The binder covers a patch on a LexA family protein from Tepidiforma, where a helical face carrying aromatic residues and an aspartate runs into a short strand and a tryptophan-bearing loop. The binder is an antibody Fv, and the target sequence may represent just one domain of the protein.

Target: MRPLVSDLELLRAIAAHIEEHGVPPTYRELAQRVGIRHVSVAFYGTCRLIDRGWVRMAWFARSRAIRITDAGRAALDSATPAEVTA

Starting Fv: VH: QVQLQESGPGLVKPSETLSLTCTVSGYSINNYQYWGWIRQPPGKGLEWIGSIEGRESTKYNPSLKTRVTISVDTSKNQFSLKLSSVTAADTAVYYCARLHVNYDSSKGYYDVELLIWGQGTMVTVSS VL: QSALTQPPSASGSPGQSVTISCTGTSSNIGGGGYVSWYQQHPGKAPKLMIYEDSNRPSGVPDRFSGSKSGNTASLTVSGLQAEDEADYYCSSVDSSNNLVFGGGTKLTVL

Folding the sequences together gives this model.
């Protein structure tokens, strides 16, 4: 089944939220940012990013547990705006 | 599509160690996924046994903690359960599962969902 | 005893609505612990129906809804169909970060 939002698009949305707000998004904020009303897109999308090793959920975080990994940062860096998303 | 399949002996003698393996297919186990074991005695409810993140970050049900070991072998794409010193009370269907863990907001509680379940394997403890 | 209390059974006729309760304490649901709901047909593994109190996974019909107030969470199944006959378990995480389940509710469609 093809996801509504690509893995790279979702990762970019997380990175952009962090840059704008200084904190990682909640699932609801992430869903809003990618223009999808169902929070499940962010929930399952985050699970896919974890499987790729691009994101982890911070152990013992009190809130906003999403973290971009080194591999996730590398994926963002290699996917410049000129190489645009799916 | 991710699939989980339990394997191991269906019959274990009292006082011995129950040993099960869960084989993951569809993607590779990494250090960021959460895996768990759940059991269900015949005709009874679900009981969480324990969870692991990566290779070493474990959390066990306090009622079983002294007898439980969960481990991951990334080279085989498997994770495992060992339950020592079993009795008839350990007779159950055993499920492996992929978990999702999140920490929400001001209370500091984990949010845990069991996203993907194996088919389950019956383990009987009997002499 | 289960850390979360569910009625052992519930029933309804096709097309009706049934609500299954899940009552915890201040150390789990009442303290802000999120609630998940699982459906289990006989001989099958459980399936996630509701996560984070009220969210549905992809593929779960919108006639399944979850809510939470105080120490009590509820699963409501509207437009009851024969295939909804199953056992339903709630779960939460307690203040010691242990995953806890309710005792289960057998839903019968009359």
């Amino acid at each position: 089944m093809r996801p509504l939002v690509s893995d790279l698009e979702l990762l970019r949305a997380i990175a952009a939220h962090i840059e704008e707000h200084g904190v990682p998004p909640t699932y609801r904020e992430l869903a809003q940012r990618v223009g999808i009303r169902h929070v499940s897109v962010a929930f399952y999308g985050t699970c896919r990013l974890i499987d790729r090793g691009w994101v982890r959920m911070a152990w013992f975080a009190r809130s906003r547990a999403i973290r971009i990994t080194d591999a996730g940062r590398a994926a963002l860096d290699s996917a410049t705006p000129a190489e645009v998303t799916a | 599509q991710v699939q989980l399949q339990e394997s191991g002996p269906g019959l274990v003698k009292p006082s011995e160690t129950l040993s099960l393996t869960c084989t993951v297919s569809g993607y590779s186990i990494n250090n960021y996924q959460y895996w768990g074991w759940i059991r269900q005695p015949p005709g009874k409810g679900l009981e969480w046994i324990g969870s692991i993140e990566g290779r070493e970050s474990t959390k066990y049900n306090p009622s079983l903690k002294t007898r439980v070991t969960i481990s991951v072998d990334t080279s085989k794409n498997q994770f495992s359960l060992k339950l020592s010193s079993v009795t008839a009370a350990d007779t159950a269907v055993y499920y492996c599962a992929r978990l999702h863990v999140n920490y929400d907001s001001s209370k500091g509680y984990y949010d845990v969902e069991l996203l993907i379940w194996g088919q389950g394997t019956m383990v009987t403890v009997s002499s | 005893q289960s850390a979360l209390t569910q009625p052992p059974s519930a029933s309804g006729s096709p097309g009706q609505s049934v609500t299954i309760s899940c009552t915890g304490t201040s150390s789990n649901i009442g303290g802000g612990g999120y609630v998940s709901w699982y459906q289990q047909h006989p001989g099958k593994a459980p399936k996630l129906m509701i996560y984070e109190d009220s969210n549905r996974p992809s593929g779960v019909p919108d006639r399944f809804s979850g809510s939470k107030s105080g120490n009590t969470a509820s699963l409501t199944v509207s437009g009851l169909q024969a295939e909804d006959e199953a056992d339903y378990y709630c779960s939460s995480v307690d203040s010691s970060n242990n995953l806890v389940f309710g005792g289960g509710t057998k839903l019968t469609v009359l």

Every structure and every effect on binding described here is computed, not measured. The prefixes H: and L: mark the binder's heavy and light chains, numbered sequentially along each, and unprefixed residues belong to the target. The baseline is the best design so far.

## Variant 1

This variant combines H:N31→S, H:L99→I, H:S106→R and H:Y110→W. Only H:Y110, in CDR-H3, starts with a steady contact, resting against W59.

If you make these mutations, predicted binding goes down, and the baseline stands. The complex cannot be placed with confidence. The bulkier ring may crowd W59, but any of the mutations could be responsible.

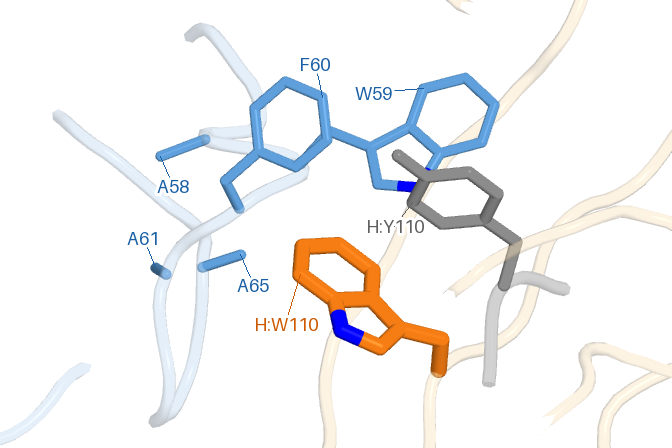
H:Y110→W near A58, W59 and F60, with the old side chain gray, the new one orange and target residues blue. Each close-up shows one of several predicted models, with close polar atoms joined by dashes; the discussion ignores those that don't recur across predictions.

## Variant 2

H:N102→G removes a CDR-H3 side chain lying against Y27 and M57, while L:N55→H replaces a CDR-L2 residue touching V39.

The modelled interaction suffers, and both are dropped. No reliable pose emerges. Glycine plausibly gives up packing and loosens the loop, though its effect cannot be separated from the histidine's.

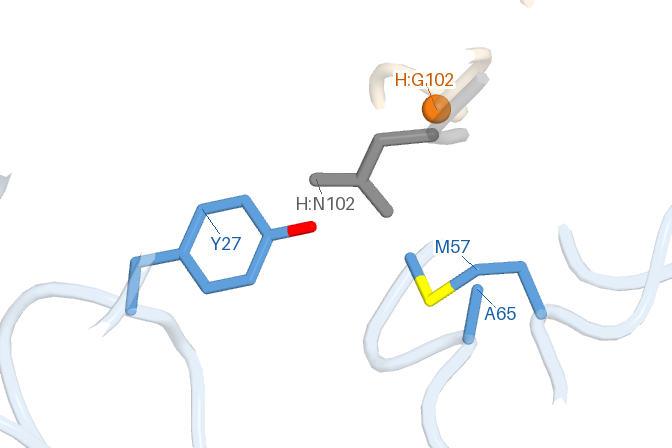
H:N102→G beside Y27, M57 and A65.

## Variant 3

The mutations are H:R98→H, H:H100→V, H:Y103→F and L:Y51→V. H:R98 forms a salt bridge with D51, and H:H100 hydrogen-bonds to Y27 while also touching F43, C47 and M57. H:Y103 lies against A61 and R62. The framework residue L:Y51 touches F43 and bonds to the S40 backbone.

The prediction: a far worse binder, which is discarded. Its position on the target is uncertain. Histidine is shorter than arginine and mostly neutral, and valine's side chain cannot hydrogen-bond, so several polar anchors probably go at once.

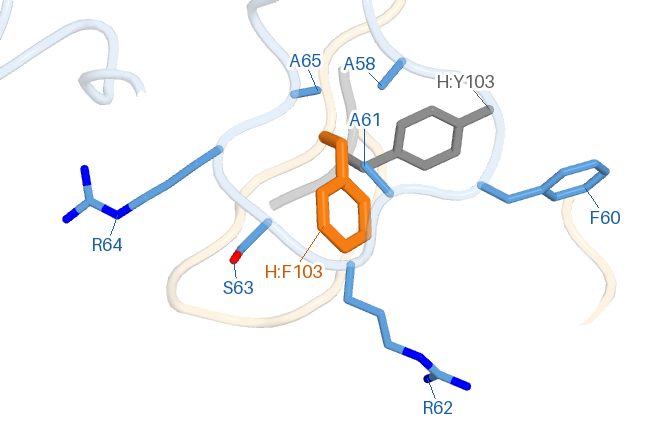
H:Y103→F, overlaid on the earlier pose, near A61, R62 and S63.

## Variant 4

H:Y32→F takes the hydroxyl from a CDR-H1 ring that sits against G53, R56 and T69. It comes with H:G108→A, at a CDR-H3 position without a steady contact.

Versus the baseline, the pair is predicted to bind far worse and is set aside. No dependable pose is found. The hydroxyl may matter, or the loop may need glycine's backbone freedom.

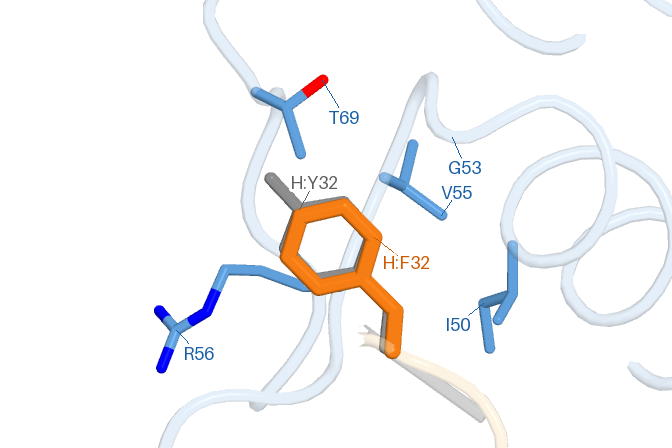
H:Y32→F among G53, R56 and T69.

## Variant 5

H:Y32→N, made alone, puts a small amide in place of the ring against G53, R56 and T69.

If you make this mutation, computed binding falls sharply, so the tyrosine stays. The pose is unresolved, but here the loss belongs to one position. Asparagine probably lacks the reach and flat surface to cover this patch.

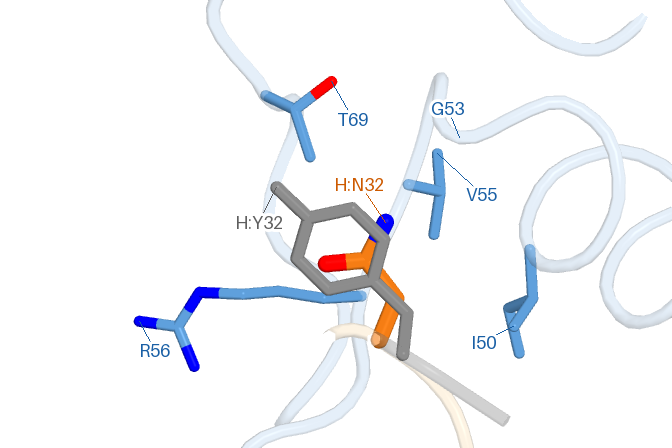
H:Y32→N facing G53, R56 and T69.

## Variant 6

H:S105→A and H:E113→V in CDR-H3 come with L:S58→N and L:N97→Y. H:S105 grazes R62 and S63, H:E113 lies against F43, L:S58 brushes Y44, and L:N97 has no steady partner.

The predicted interaction benefits greatly, and all four mutations enter the baseline. H:A105 touches R62 and makes a backbone-to-backbone hydrogen bond with A61. H:V113 keeps the F43 contact, L:Y97 reaches F60, and L:N58 holds no steady contact. Elsewhere, H:E53 and H:S57 meet W59 and H:D104 meets S63, while the contacts of H:Y103 with A61, L:N55 with V39 and L:P57 with Y44 fade.

Valine probably suits the nonpolar F43 ring better than a carboxylate does, and the new tyrosine adds aromatic packing. No single mutation can be given the credit.

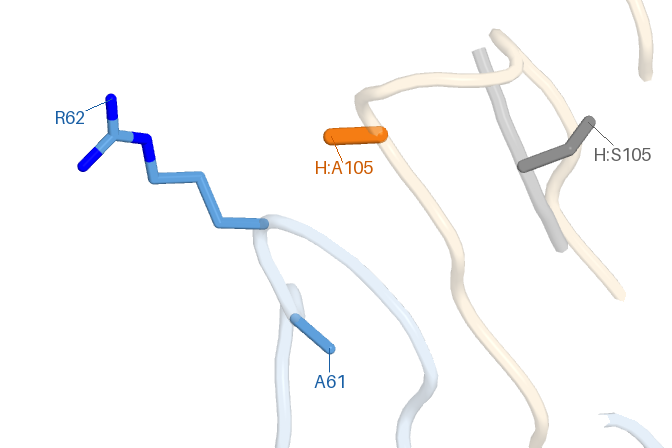
H:S105→A by A61 and R62, with the old binder overlaid on the new pose.

## Variant 7

This variant carries H:Y32→K, H:Y34→L, H:L115→G and L:Y51→N. H:Y32 still covers G53, R56 and T69. H:Y34 lies against W59 and hydrogen-bonds to it and to the M57 backbone. H:L115 touches F43, and L:Y51 now touches F43 and Y44.

The computed result: a much poorer binder, not retained. No trustworthy pose remains. Removing aromatic rings and a leucine likely strips packing from both the helix and the neighbouring strand and loop.

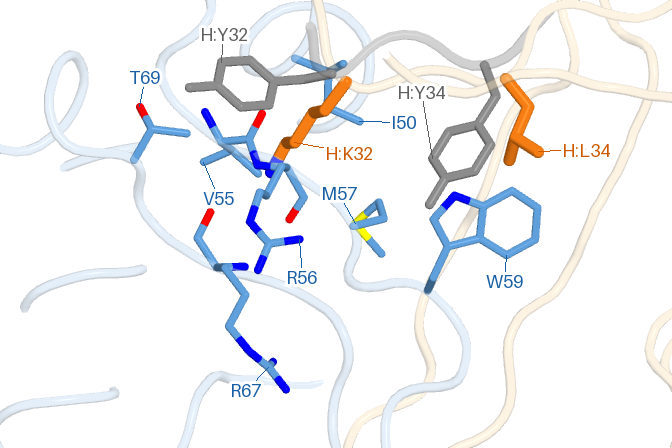
H:Y32→K and H:Y34→L, overlaid on the earlier pose, near R56, M57, W59 and T69.

## Variant 8

H:Y34→M replaces the ring bonded to M57 and W59, and H:A105→P replaces the residue touching R62 and bonded to the A61 backbone.

Versus the baseline, this variant is expected to bind far worse and is dropped. H:M34 still touches W59, but without the hydrogen bonds. H:P105 lies against T26 and R64 instead of its former partners. H:Y103 shifts from W59 to R62 and S63, bonding to the R62 backbone, and H:E53 and H:S57 also leave W59.

Methionine has no hydroxyl and proline no backbone NH, so either could cost hydrogen bonding. The new contacts apparently do not compensate.

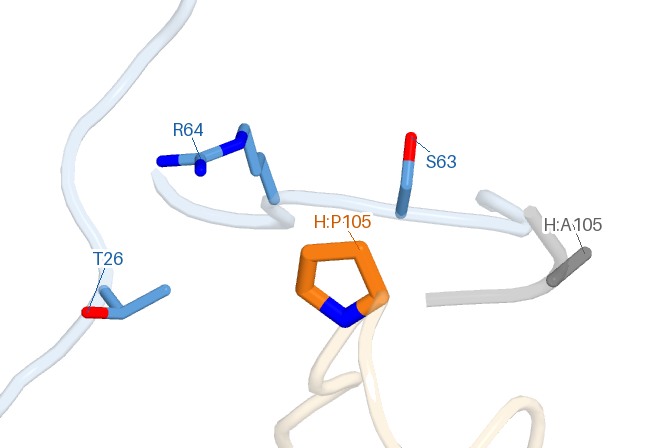
H:A105→P near T26, S63 and R64, with the old binder overlaid on the new pose.

## Variant 9

H:Y32→K and H:Y34→E alter the rings facing R56 and W59, respectively. H:D104→E lengthens a residue that touches S63 and bonds to the R64 backbone, and L:Y97→R replaces the ring against F60.

If you make these mutations, predicted binding drops steeply, and none is kept. The pose is too uncertain to read. Flexible, charged side chains are probably poor substitutes for rings here, especially against W59 and F60.

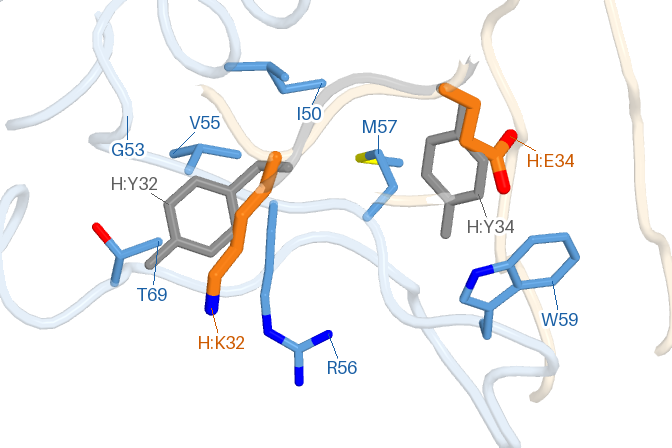
H:Y32→K and H:Y34→E, overlaid on the earlier pose, beside R56, M57 and W59.

## Variant 10

H:Y27→F changes a CDR-H1 ring touching D51. H:Y103→I changes one that now lies against W59 and F60.

The modelled interaction suffers badly, so both tyrosines remain. No convincing pose forms. Branched isoleucine may fit the aromatic loop poorly, or the hydroxyl lost at either position may matter.

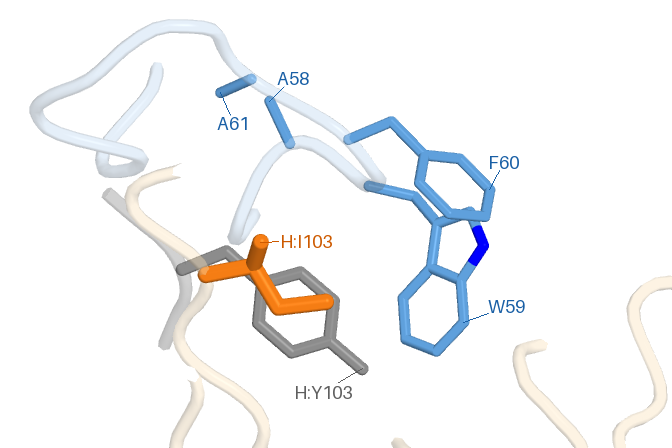
H:Y103→I next to W59, F60 and A61.

## Variant 11

H:G54→Q adds a side chain at a CDR-H2 position with no steady target contact.

The prediction for H:G54→Q: a far worse binder, leaving the baseline unchanged. The pose is uncertain, and contacts do not explain the loss. Glycine may permit a loop shape that glutamine strains.

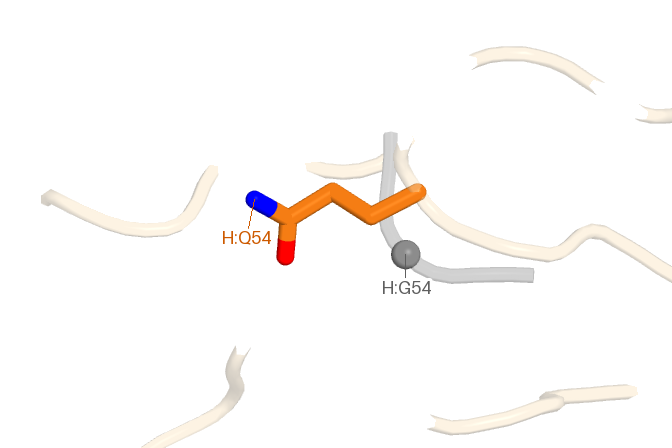
H:G54→Q, with no target residue close enough to draw.

## Variant 12

H:Y32→W enlarges the ring against G53, R56 and T69, and H:S57→T adds a methyl group beside W59. H:R98→G removes the salt bridge to D51, while H:D104→S shortens the residue by S63 and R64.

Versus the baseline, this set is computed to bind much worse and is abandoned. It has no well-defined pose. Losing the charge partner of D51 is a plausible cause, as is a poor fit of tryptophan, but neither is tested alone.

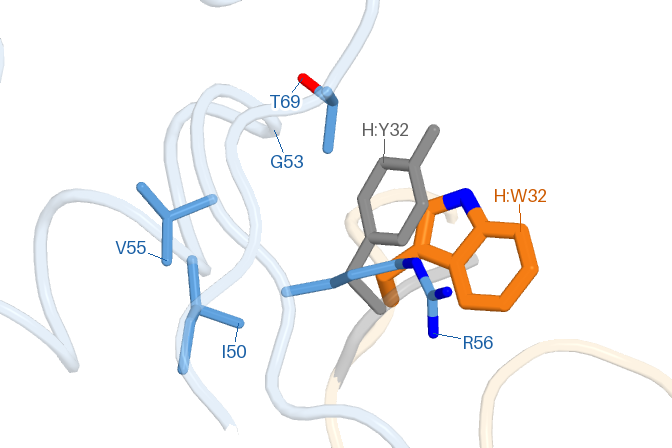
H:Y32→W, overlaid on the earlier pose, near G53, R56 and T69.

## Variant 13

H:Y109→L changes a CDR-H3 residue without a steady contact, and L:N55→E changes one that now only grazes V39.

If you make both mutations, predicted binding goes up, and both join the baseline. L:E55 settles against V39, H:L109 still has no steady partner, and H:S106 loses a hydrogen bond to S63. Glutamate's extra length may improve the packing, and its charge may suit nearby R28, although no salt bridge appears. An indirect contribution from the leucine remains possible.

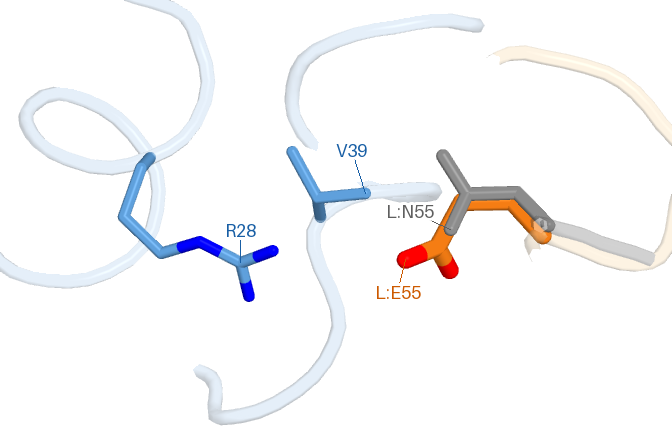
L:N55→E near R28 and V39.

## Variant 14

L:G32→Y places a ring in CDR-L1, where glycine makes no steady contact.

The predicted interaction benefits, and the tyrosine is carried forward. L:Y32 itself only brushes R62. However, H:V101 now lies against W59, H:Y103 meets R62, and H:Y34 hydrogen-bonds to W59 in place of the M57 backbone. H:E53 and H:K59 lose touch with W59. The gain may therefore be largely indirect, with the ring helping to position CDR-H3.

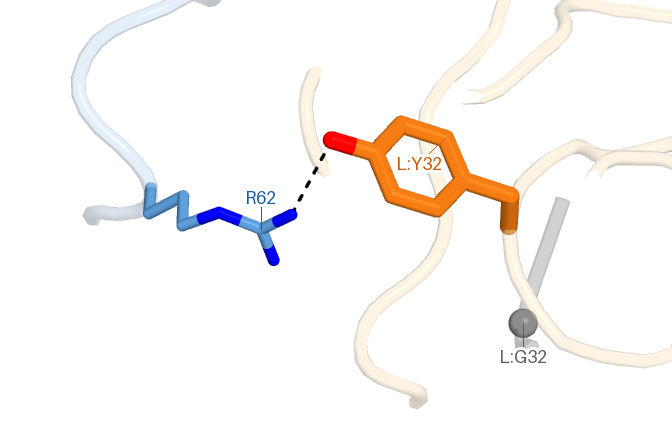
L:G32→Y beside R62.

## Variant 15

H:Y32→R, made alone, exchanges the heavy-chain ring against G53, R56 and T69 for a long, positive side chain.

The computed result: a far worse binder, which is not adopted. The complex cannot be positioned reliably. Repulsion from R56 may contribute, but neutral asparagine also fares badly, so loss of the tyrosine's fit is the likelier common cause.

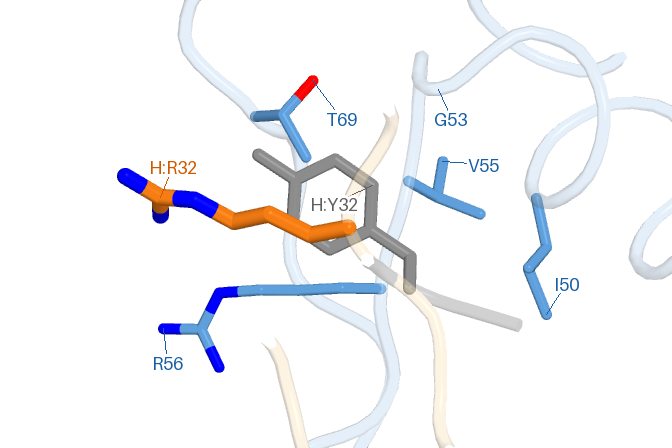
H:Y32→R facing G53, R56 and T69.

## The resulting design

The best design overall is variant 14: VH: QVQLQESGPGLVKPSETLSLTCTVSGYSINNYQYWGWIRQPPGKGLEWIGSIEGRESTKYNPSLKTRVTISVDTSKNQFSLKLSSVTAADTAVYYCARLHVNYDASKGLYDVVLLIWGQGTMVTVSS VL: QSALTQPPSASGSPGQSVTISCTGTSSNIGGYGYVSWYQQHPGKAPKLMIYEDSERPNGVPDRFSGSKSGNTASLTVSGLQAEDEADYYCSSVDSSYNLVFGGGTKLTVL

It carries H:S105→A, H:Y109→L, H:E113→V, L:G32→Y, L:N55→E, L:S58→N and L:N97→Y. It is predicted to bind far better than the starting Fv, with a confidently modelled interface.

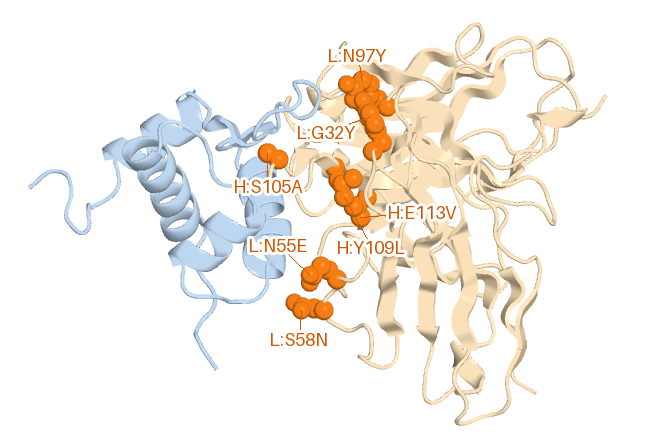
The final complex, with the target pale blue, the binder pale orange and side chains that differ from the start as orange spheres.

## What the target wants

On the helical face, the predictions favor polar partners for D51: the salt bridge from H:R98 and hydrogen bonds from H:Q33 and H:N30. Nearby, F43 takes largely nonpolar packing from H:V113, H:L115 and L:Y51. H:H100 and H:N102 cover Y27, and L:E55 meets V39.

Against G53, R56 and T69, they favor tyrosine at H:32. Every variant replacing it scores far worse in predicted binding, though only asparagine and arginine are tested alone. On the loop, they favor aromatic and aliphatic surfaces: H:Y34, H:V101, H:Y103, H:Y110 and H:V112 around W59, L:Y97 on F60, and L:Y32 at the edge.

The predictions argue against trading these rings for small or charged residues and against removing the polar anchors, although most of that evidence comes from combined mutations. They also favor keeping H:G54, even though it makes no steady contact with the target.